# Nanobody side-chain swaps against general stress protein 17M

The target is general stress protein 17M from Bacillales, or possibly one domain of it, and the binder is a nanobody (VHH).

Target sequence: MAPFIKAYHDDDKIKEAIEILKSNKVDSKEIYVITHDDDRTKRIADNSGANVIGMSEQGVADAVKTSFRKKGDELRNKLESVGFDENQAVQYEAQLDKGVVYLIVTEAYGVDLDAVLA

Starting nanobody: EVQLVESGGGLVQPGGSLRLSCAASGFTGGVIANIGWVRRAPGKGEELVARLNKYLGRTYYADSVKGRFTISADISKNTAYLQMNSLRVEDTAVYYCARMRGPRFSVSDADIWGQGTLVTVSS

Modelled complex:
Amino acid sequence: MAPFIKAYHDDDKIKEAIEILKSNKVDSKEIYVITHDDDRTKRIADNSGANVIGMSEQGVADAVKTSFRKKGDELRNKLESVGFDENQAVQYEAQLDKGVVYLIVTEAYGVDLDAVLA
Amino acid sequence: EVQLVESGGGLVQPGGSLRLSCAASGFTGGVIANIGWVRRAPGKGEELVARLNKYLGRTYYADSVKGRFTISADISKNTAYLQMNSLRVEDTAVYYCARMRGPRFSVSDADIWGQGTLVTVSS
Repeated sequence: MAPFIKAYHDDDKIKEAIEILKSNKVDSKEIYVITHDDDRTKRIADNSGANVIGMSEQGVADAVKTSFRKKGDELRNKLESVGFDENQAVQYEAQLDKGVVYLIVTEAYGVDLDAVLA
Repeated sequence: EVQLVESGGGLVQPGGSLRLSCAASGFTGGVIANIGWVRRAPGKGEELVARLNKYLGRTYYADSVKGRFTISADISKNTAYLQMNSLRVEDTAVYYCARMRGPRFSVSDADIWGQGTLVTVSS
């Protein structure tokens, strides 16, 4: 089953969404953000308490990043690591190229995320 | 195209140890950071033995191998490992490495498979 994903275009709006998730008992270890720009992704994660894919092991993040020739390949690999299939990863990566910010929840343990973030 | 090649299988006595390697080749894109080991014993189905998702910092071991097997990866060498200690006859199987997607621990999460390496544990 694919993880929950929701598009945002405003960094403040995604921060508000993350606060709502935490207030509704979504485990913060399951909450991730991703953008095309690594610095933007880190700033949003730092300001909201969400996670960055691959950041918890800095040496791993650097080694993975340098193993890709193209940014799009790196982003698709990260999307697959959280549970998206190849076709989904291509589709979401295309939106990242356009400046979309994604909120991803890997496990909600029965919380209705669509209702909570409506 | 990414290829995974296992090595290190062989014949070993009960109580012995083996280290399996899984080398990734081609444009790997960090494949080894998200790898699992699956085994298939003769006449048996597939069992996910161990999985490592370094992107999320998550590790899994089947109950049958906990405390005896250790999964690891060296991303700079594009190689993952399975250290198998205190081997038992029931560990006899073909061992496959596989790239796995997502945060879960199921054989169905695998999307790129190696060819397998045979491990035989026998007196």

Numbering runs sequentially along each chain and follows no antibody scheme. Every structure and binding outcome here is predicted by computation, not measured.

The site on the target includes a loop from Val52 to Gly59, followed by a helix bearing Val60, Ala63, Val64 and Ser67. Another helix presents Asn77, Glu80, Ser81 and Val82, while Lys29, Glu30, Tyr32 and Thr106 provide further surface.

The starting nanobody spreads CDR2 across much of this site, with CDR1 near target Phe68 and Asn77, and CDR3 near target Glu80. Each step makes one swap in the parent, meaning the best design so far.

## CDR3 and CDR1 at the helices

Step 1 is G102N in CDR3, and next to the parent this variant is predicted to bind worse. Binder Gly102 makes a backbone-to-backbone hydrogen bond with target Glu80. With asparagine there, the nanobody cannot be placed reliably, so no particular contact can be blamed. Glycine stays.

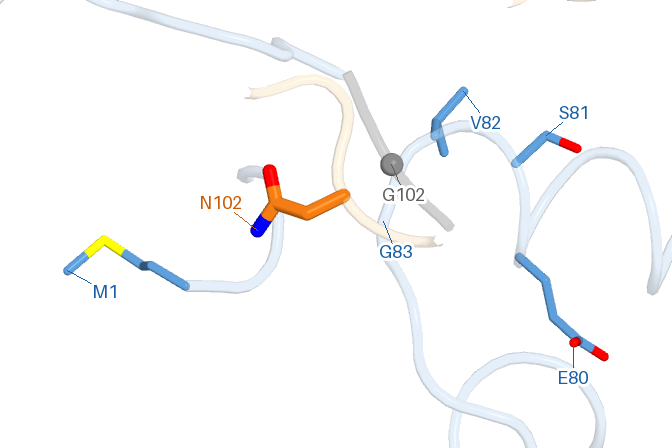
G102N near target Glu80, Ser81, Val82 and Gly83, with the old residue in gray, the new one in orange and the target's residues in blue. In every panel, a dashed line is a polar contact in that particular model; the text goes by what most predictions agree on, which may be fewer bonds.

Step 2 is A33L in CDR1, and with this swap the parent is expected to be outperformed as a binder. Binder Ala33 only grazes target Val64, whereas leucine packs against target Ala63. The longer nonpolar side chain probably closes a gap to this hydrophobic helix face. A33L is carried forward.

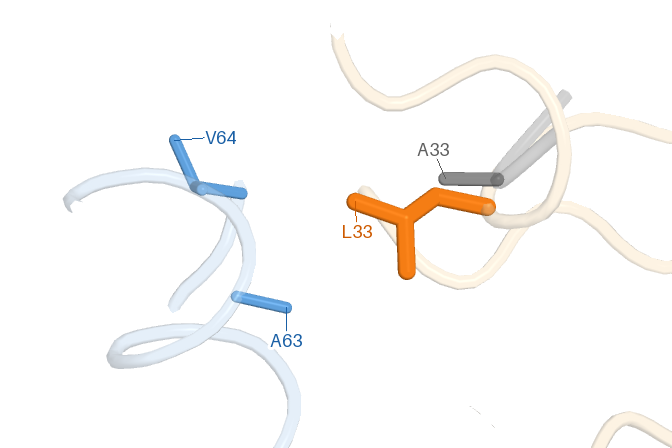
A33L beside target Ala63 and Val64.

## CDR2 along the target loop

Step 3 is K54I, and its predicted binding outcome against the parent is a loss. Binder Lys54 forms a salt bridge with target Glu57, rests on target Val60 and has a backbone hydrogen bond to target Ser56. Isoleucine keeps only the Val60 contact.

Elsewhere, binder Arg58 loses a hydrogen bond to target Thr106, while binder Leu33 and Tyr55 gain packing on target Val64 and Asn77, respectively. Isoleucine seems not to repay the lost polar contacts, though that does not make any of them essential. Lysine stays.

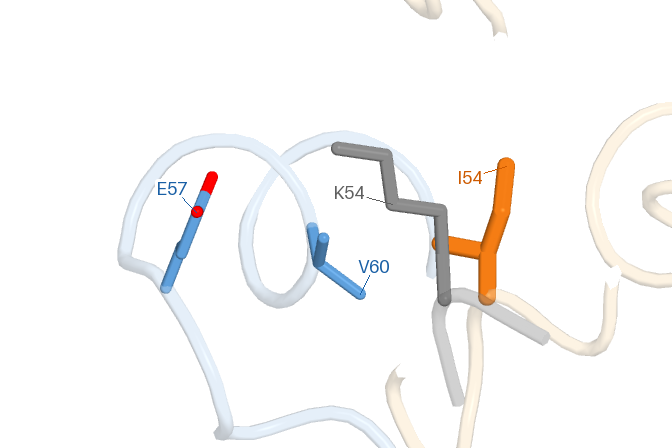
K54I with target Glu57 and Val60.

Step 4 is Y55R, a variant modelled to bind less well than the parent. Binder Tyr55 lies against target Ile53, Val64, Lys78 and Ser81, and its backbone bonds to that of target Gly54. Arginine keeps most of this, adding packing on target Gly54 and a hydrogen bond to target Asn77. However, it leaves Val64 and brings a positive charge close to Lys78.

Neighboring binder Lys54 also trades its contacts for packing on target Met55. Charge repulsion and this rearrangement plausibly outweigh the gains, which include binder Asn34 bonding to target Ser81. The swap is dropped.

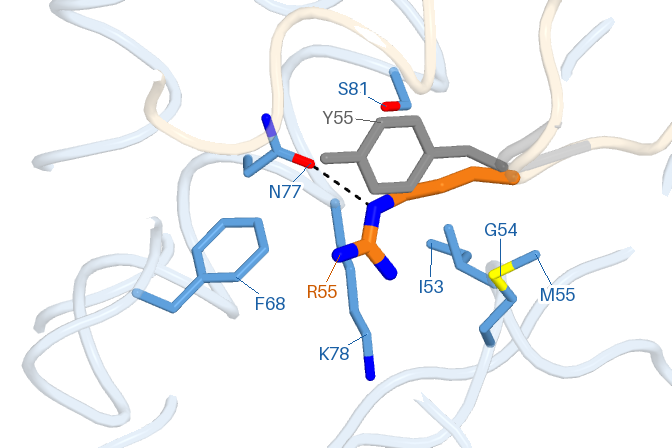
Y55R among target Ile53, Gly54, Asn77, Lys78 and Ser81.

## CDR3 and CDR2 near the target's glutamates

Step 5 is R101G in CDR3, and if it goes ahead, the parent is expected to be matched as a binder. In the parent, binder Arg101 only brushes target Glu80 and Glu86, and glycine stays marginally in touch with Glu80. Binder Leu33 and Lys54 gain packing on target Val64 and Glu57, respectively. The arginine side chain appears to contribute little here, but removing it brings no advantage, so the parent stands.

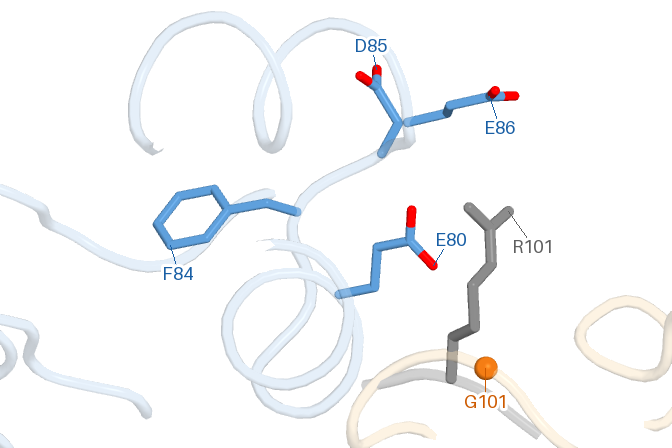
R101G near target Glu80, Phe84, Asp85 and Glu86.

Step 6 is K54F in CDR2, and the computed binding outcome relative to the parent is a wash. Like isoleucine, phenylalanine keeps target Val60 while giving up the bonds to target Ser56 and Glu57. Binder Arg58 again loses target Thr106, and binder Phe27 and Leu33 pick up target Arg69 and Val64, respectively.

The salt bridge is therefore dispensable in at least one variant. A broad aromatic ring may compensate better than a branched side chain, but such similar contacts do not explain the difference. Lysine is retained.

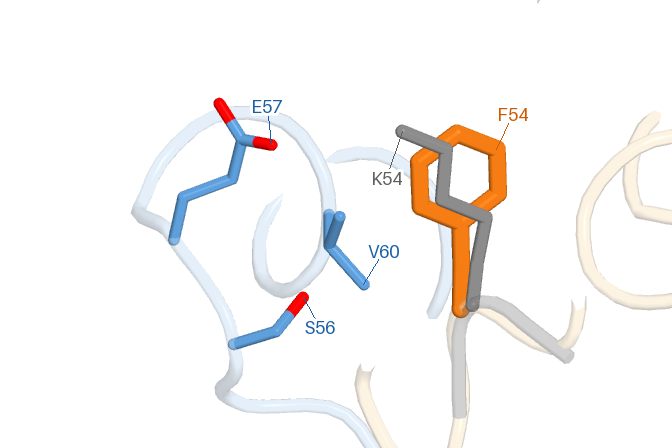
K54F with target Ser56, Glu57 and Val60.

## CDR2 around target Tyr32 and Glu30

Step 7 is L56M, and compared with the parent this variant is predicted to bind better. Binder Leu56 sits against target Tyr32 and Val82. Methionine holds both and also reaches target Thr106, suggesting that a longer, flexible, unbranched chain fits this patch more fully.

Binder Arg58 gives up its hydrogen bond to that threonine, while binder Tyr55 gains one to target Asn77. Binder Phe27 and Leu33 also settle against target Arg69 and Val64, as they do in step 6. L56M joins A33L in the parent.

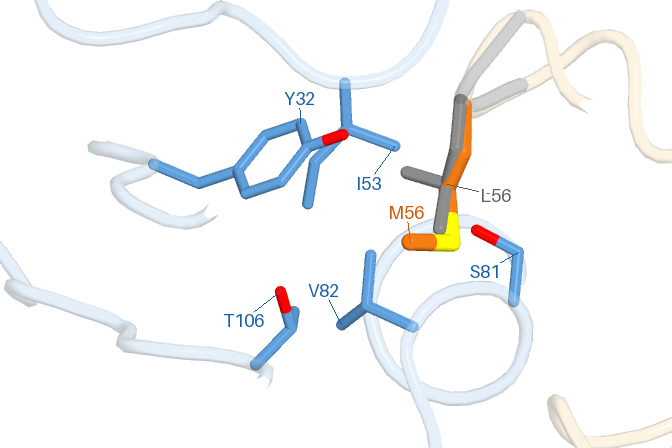
L56M with target Tyr32, Val82 and Thr106.

Step 8 is R58H, a swap expected to leave the parent as the better binder. Binder Arg58 forms a salt bridge with target Glu30 and a hydrogen bond to the backbone of target Lys29. Histidine, shorter and mostly uncharged, finds no lasting contact, probably for want of both reach and charge. Binder Met56 also loses target Thr106, and binder Pro103 loses target Val82. Arginine stays.

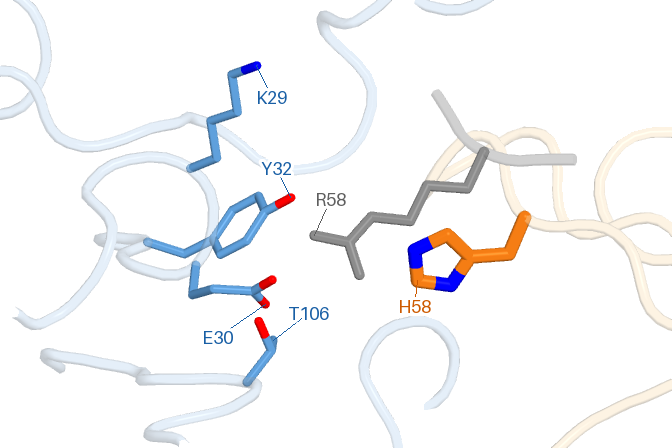
R58H near target Lys29, Glu30, Tyr32 and Thr106.

## CDR3 beside target Glu80

Step 9 is G102H, and set against the parent, the predicted binding outcome is even. In this parent, binder Gly102 only skims target Glu80 and Ser81. Histidine packs against Glu80 and hydrogen-bonds to the backbone of target Phe84. The position can evidently hold a large side chain, so bulk alone is unlikely to explain step 1. Why the added contacts bring no gain is unclear, and the swap is not kept.

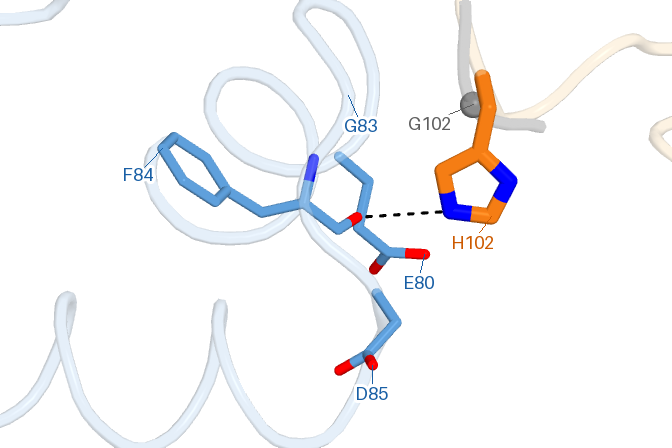
G102H with target Glu80, Gly83, Phe84 and Asp85.

## The charged side chains of CDR2

Step 10 is K54G, and next to the parent the variant is computed to bind worse. The lysine's contacts with target Ser56, Glu57 and Val60 disappear, leaving only a faint touch on the target's own Gly54. Binder Leu33 loses target Ala63, although binder Asn34 gains a hydrogen bond to target Ser81. Read with steps 3 and 6, this suggests that the position benefits from a long or large side chain. The parent is unchanged.

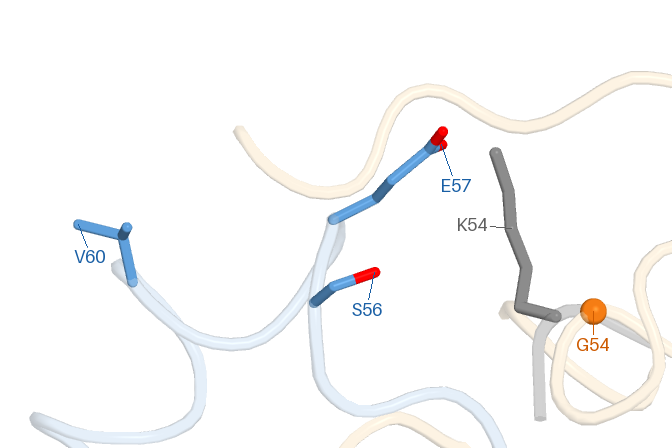
K54G beside target Ser56, Glu57 and Val60.

Step 11 is R58G, and if it goes ahead, the parent is predicted to be the better binder by far. Glycine removes the side chain that links the binder to target Lys29 and Glu30. The modelled complex is too uncertain for new contacts to be read. Together with R58H, the result suggests that this arginine helps anchor the nanobody, and it is kept.

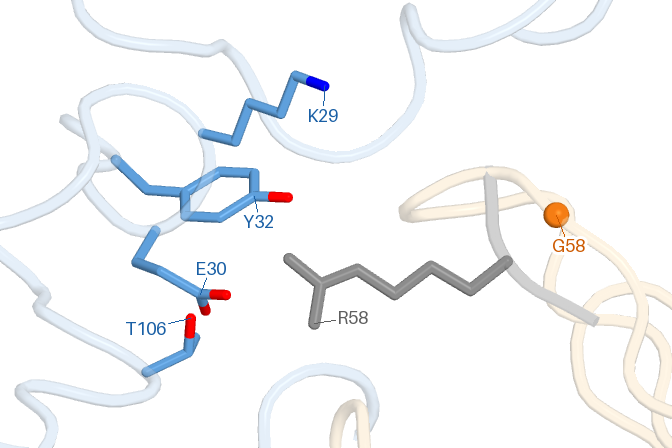
R58G with target Lys29, Glu30, Tyr32 and Thr106.

## CDR1 and CDR2 across the helices

Step 12 is N34Q in CDR1, and the modelled binding outcome against the parent is a wash. Binder Asn34 is at the edge of contact with target Ser81, and the longer glutamine only brushes target Asn77 and Ser81. Binder Gly102 gains a backbone-to-backbone hydrogen bond with that serine. Meanwhile, binder Leu33 loses target Ala63 and Val64, and binder Phe27 loses target Arg69. These shifts may cancel out, and asparagine stays.

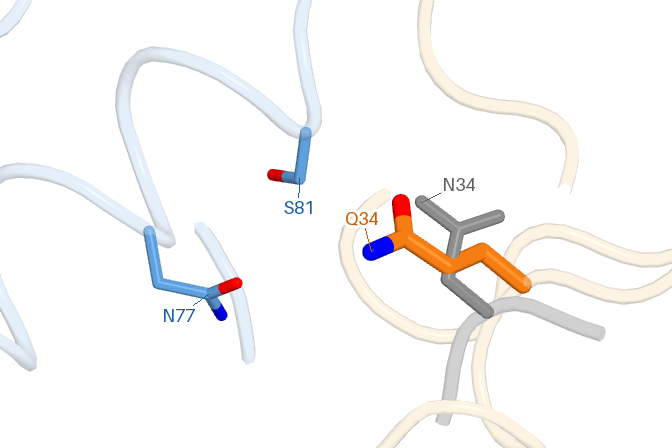
N34Q near target Asn77 and Ser81.

Step 13 is Y55V in CDR2, a variant predicted to bind more weakly than the parent. Valine preserves the backbone bond with target Gly54 and the packing on target Ile53, Lys78 and Ser81. It lacks the tyrosine's contact with target Val64 and hydrogen bond to target Asn77.

Binder Gly30, Leu33 and framework Ile75 also lose target Ser67, Ala63 and Val60, respectively, though binder Asn34 gains a bond to target Ser81. Both replacements for tyrosine lose Val64, so the ring's reach to that helix probably matters. Tyrosine is retained.

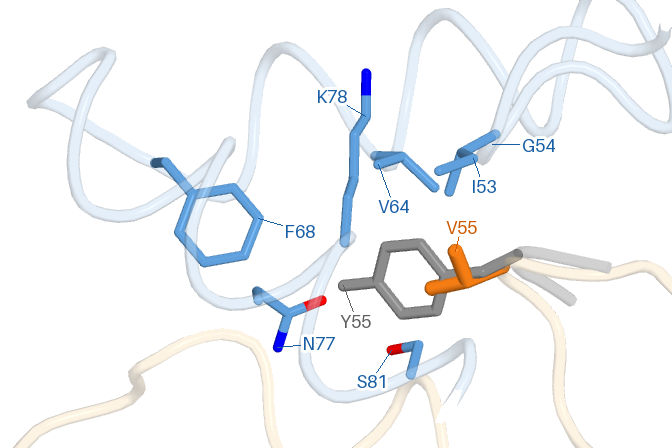
Y55V among target Ile53, Gly54, Val64, Asn77, Lys78 and Ser81.

Step 14 is L33A in CDR1, and with this reversal the parent is expected to remain the stronger binder. Binder Leu33 packs against target Ala63 and Val64, whereas alanine holds no stable contact. Binder Pro103 also loses target Val82. The result echoes step 2, now with binder Met56 present, and supports the idea that this position needs nonpolar reach. Leucine stays.

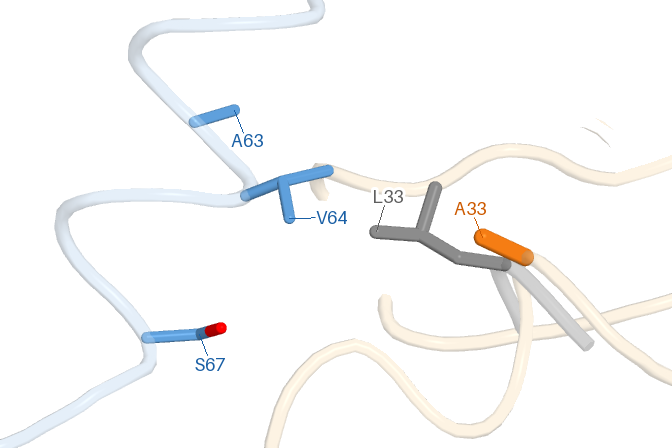
L33A with target Ala63, Val64 and Ser67.

## CDR3 around target Val82

Step 15 is P103N, and the predicted binding outcome relative to the parent is a large gain. Binder Pro103 rests on target Val82 and Gly83, while asparagine lies against target Ser81 and Val82. Binder Leu33 now also reaches target Val60, whereas binder Phe27 loses target Arg69 and binder Tyr55 loses target Lys78.

Removing proline's backbone constraint may let the loop sit more comfortably. No new hydrogen bond to the target appears, however, and the contacts alone do not account for the size of the effect. P103N is carried forward.

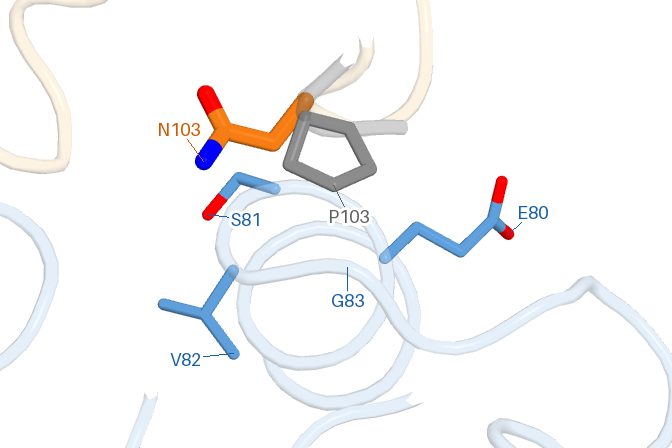
P103N beside target Glu80, Ser81, Val82 and Gly83.

## The interface as a whole

The best design carries A33L, L56M and P103N. It is predicted to bind far better than the starting nanobody, and its interface is modelled with confidence.

Final nanobody: EVQLVESGGGLVQPGGSLRLSCAASGFTGGVILNIGWVRRAPGKGEELVARLNKYMGRTYYADSVKGRFTISADISKNTAYLQMNSLRVEDTAVYYCARMRGNRFSVSDADIWGQGTLVTVSS

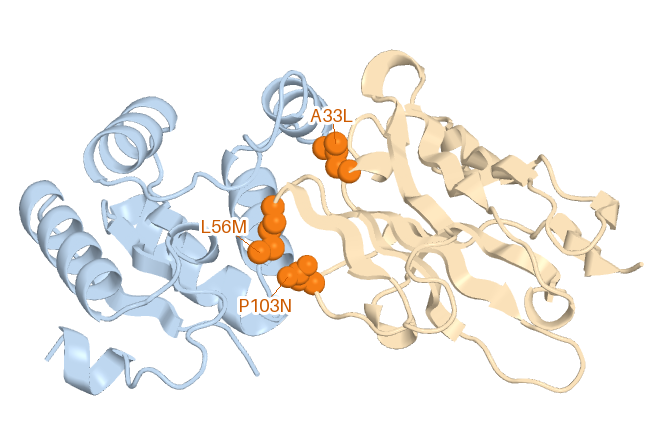
The whole final complex, with the target in pale blue, the binder in pale orange and the side chains that differ from the start as orange spheres.

The predictions favor a binder built around CDR2. Binder position 55 suits a tyrosine spanning target Ile53, Val64, Asn77 and Ser81, and position 58 suits an arginine reaching target Lys29 and Glu30. Between them, methionine is preferred to leucine over target Tyr32, Val82 and Thr106. Binder position 54 takes a lysine paired with target Glu57, though phenylalanine does about as well.

Outside CDR2, the predictions favor leucine at binder position 33, against target Val60, Ala63 and Val64, and asparagine over proline at binder position 103. The swaps N34Q, R101G and G102H are tolerated without benefit. All three are tried only before P103N, however, and binder Arg101 forms a salt bridge with target Glu80 in the final model.

The changes to avoid in the binder, on these predictions, are shortening positions 33, 55 or 58, placing isoleucine or glycine at 54 or asparagine at 102, and bringing a positive charge to position 55, beside target Lys78.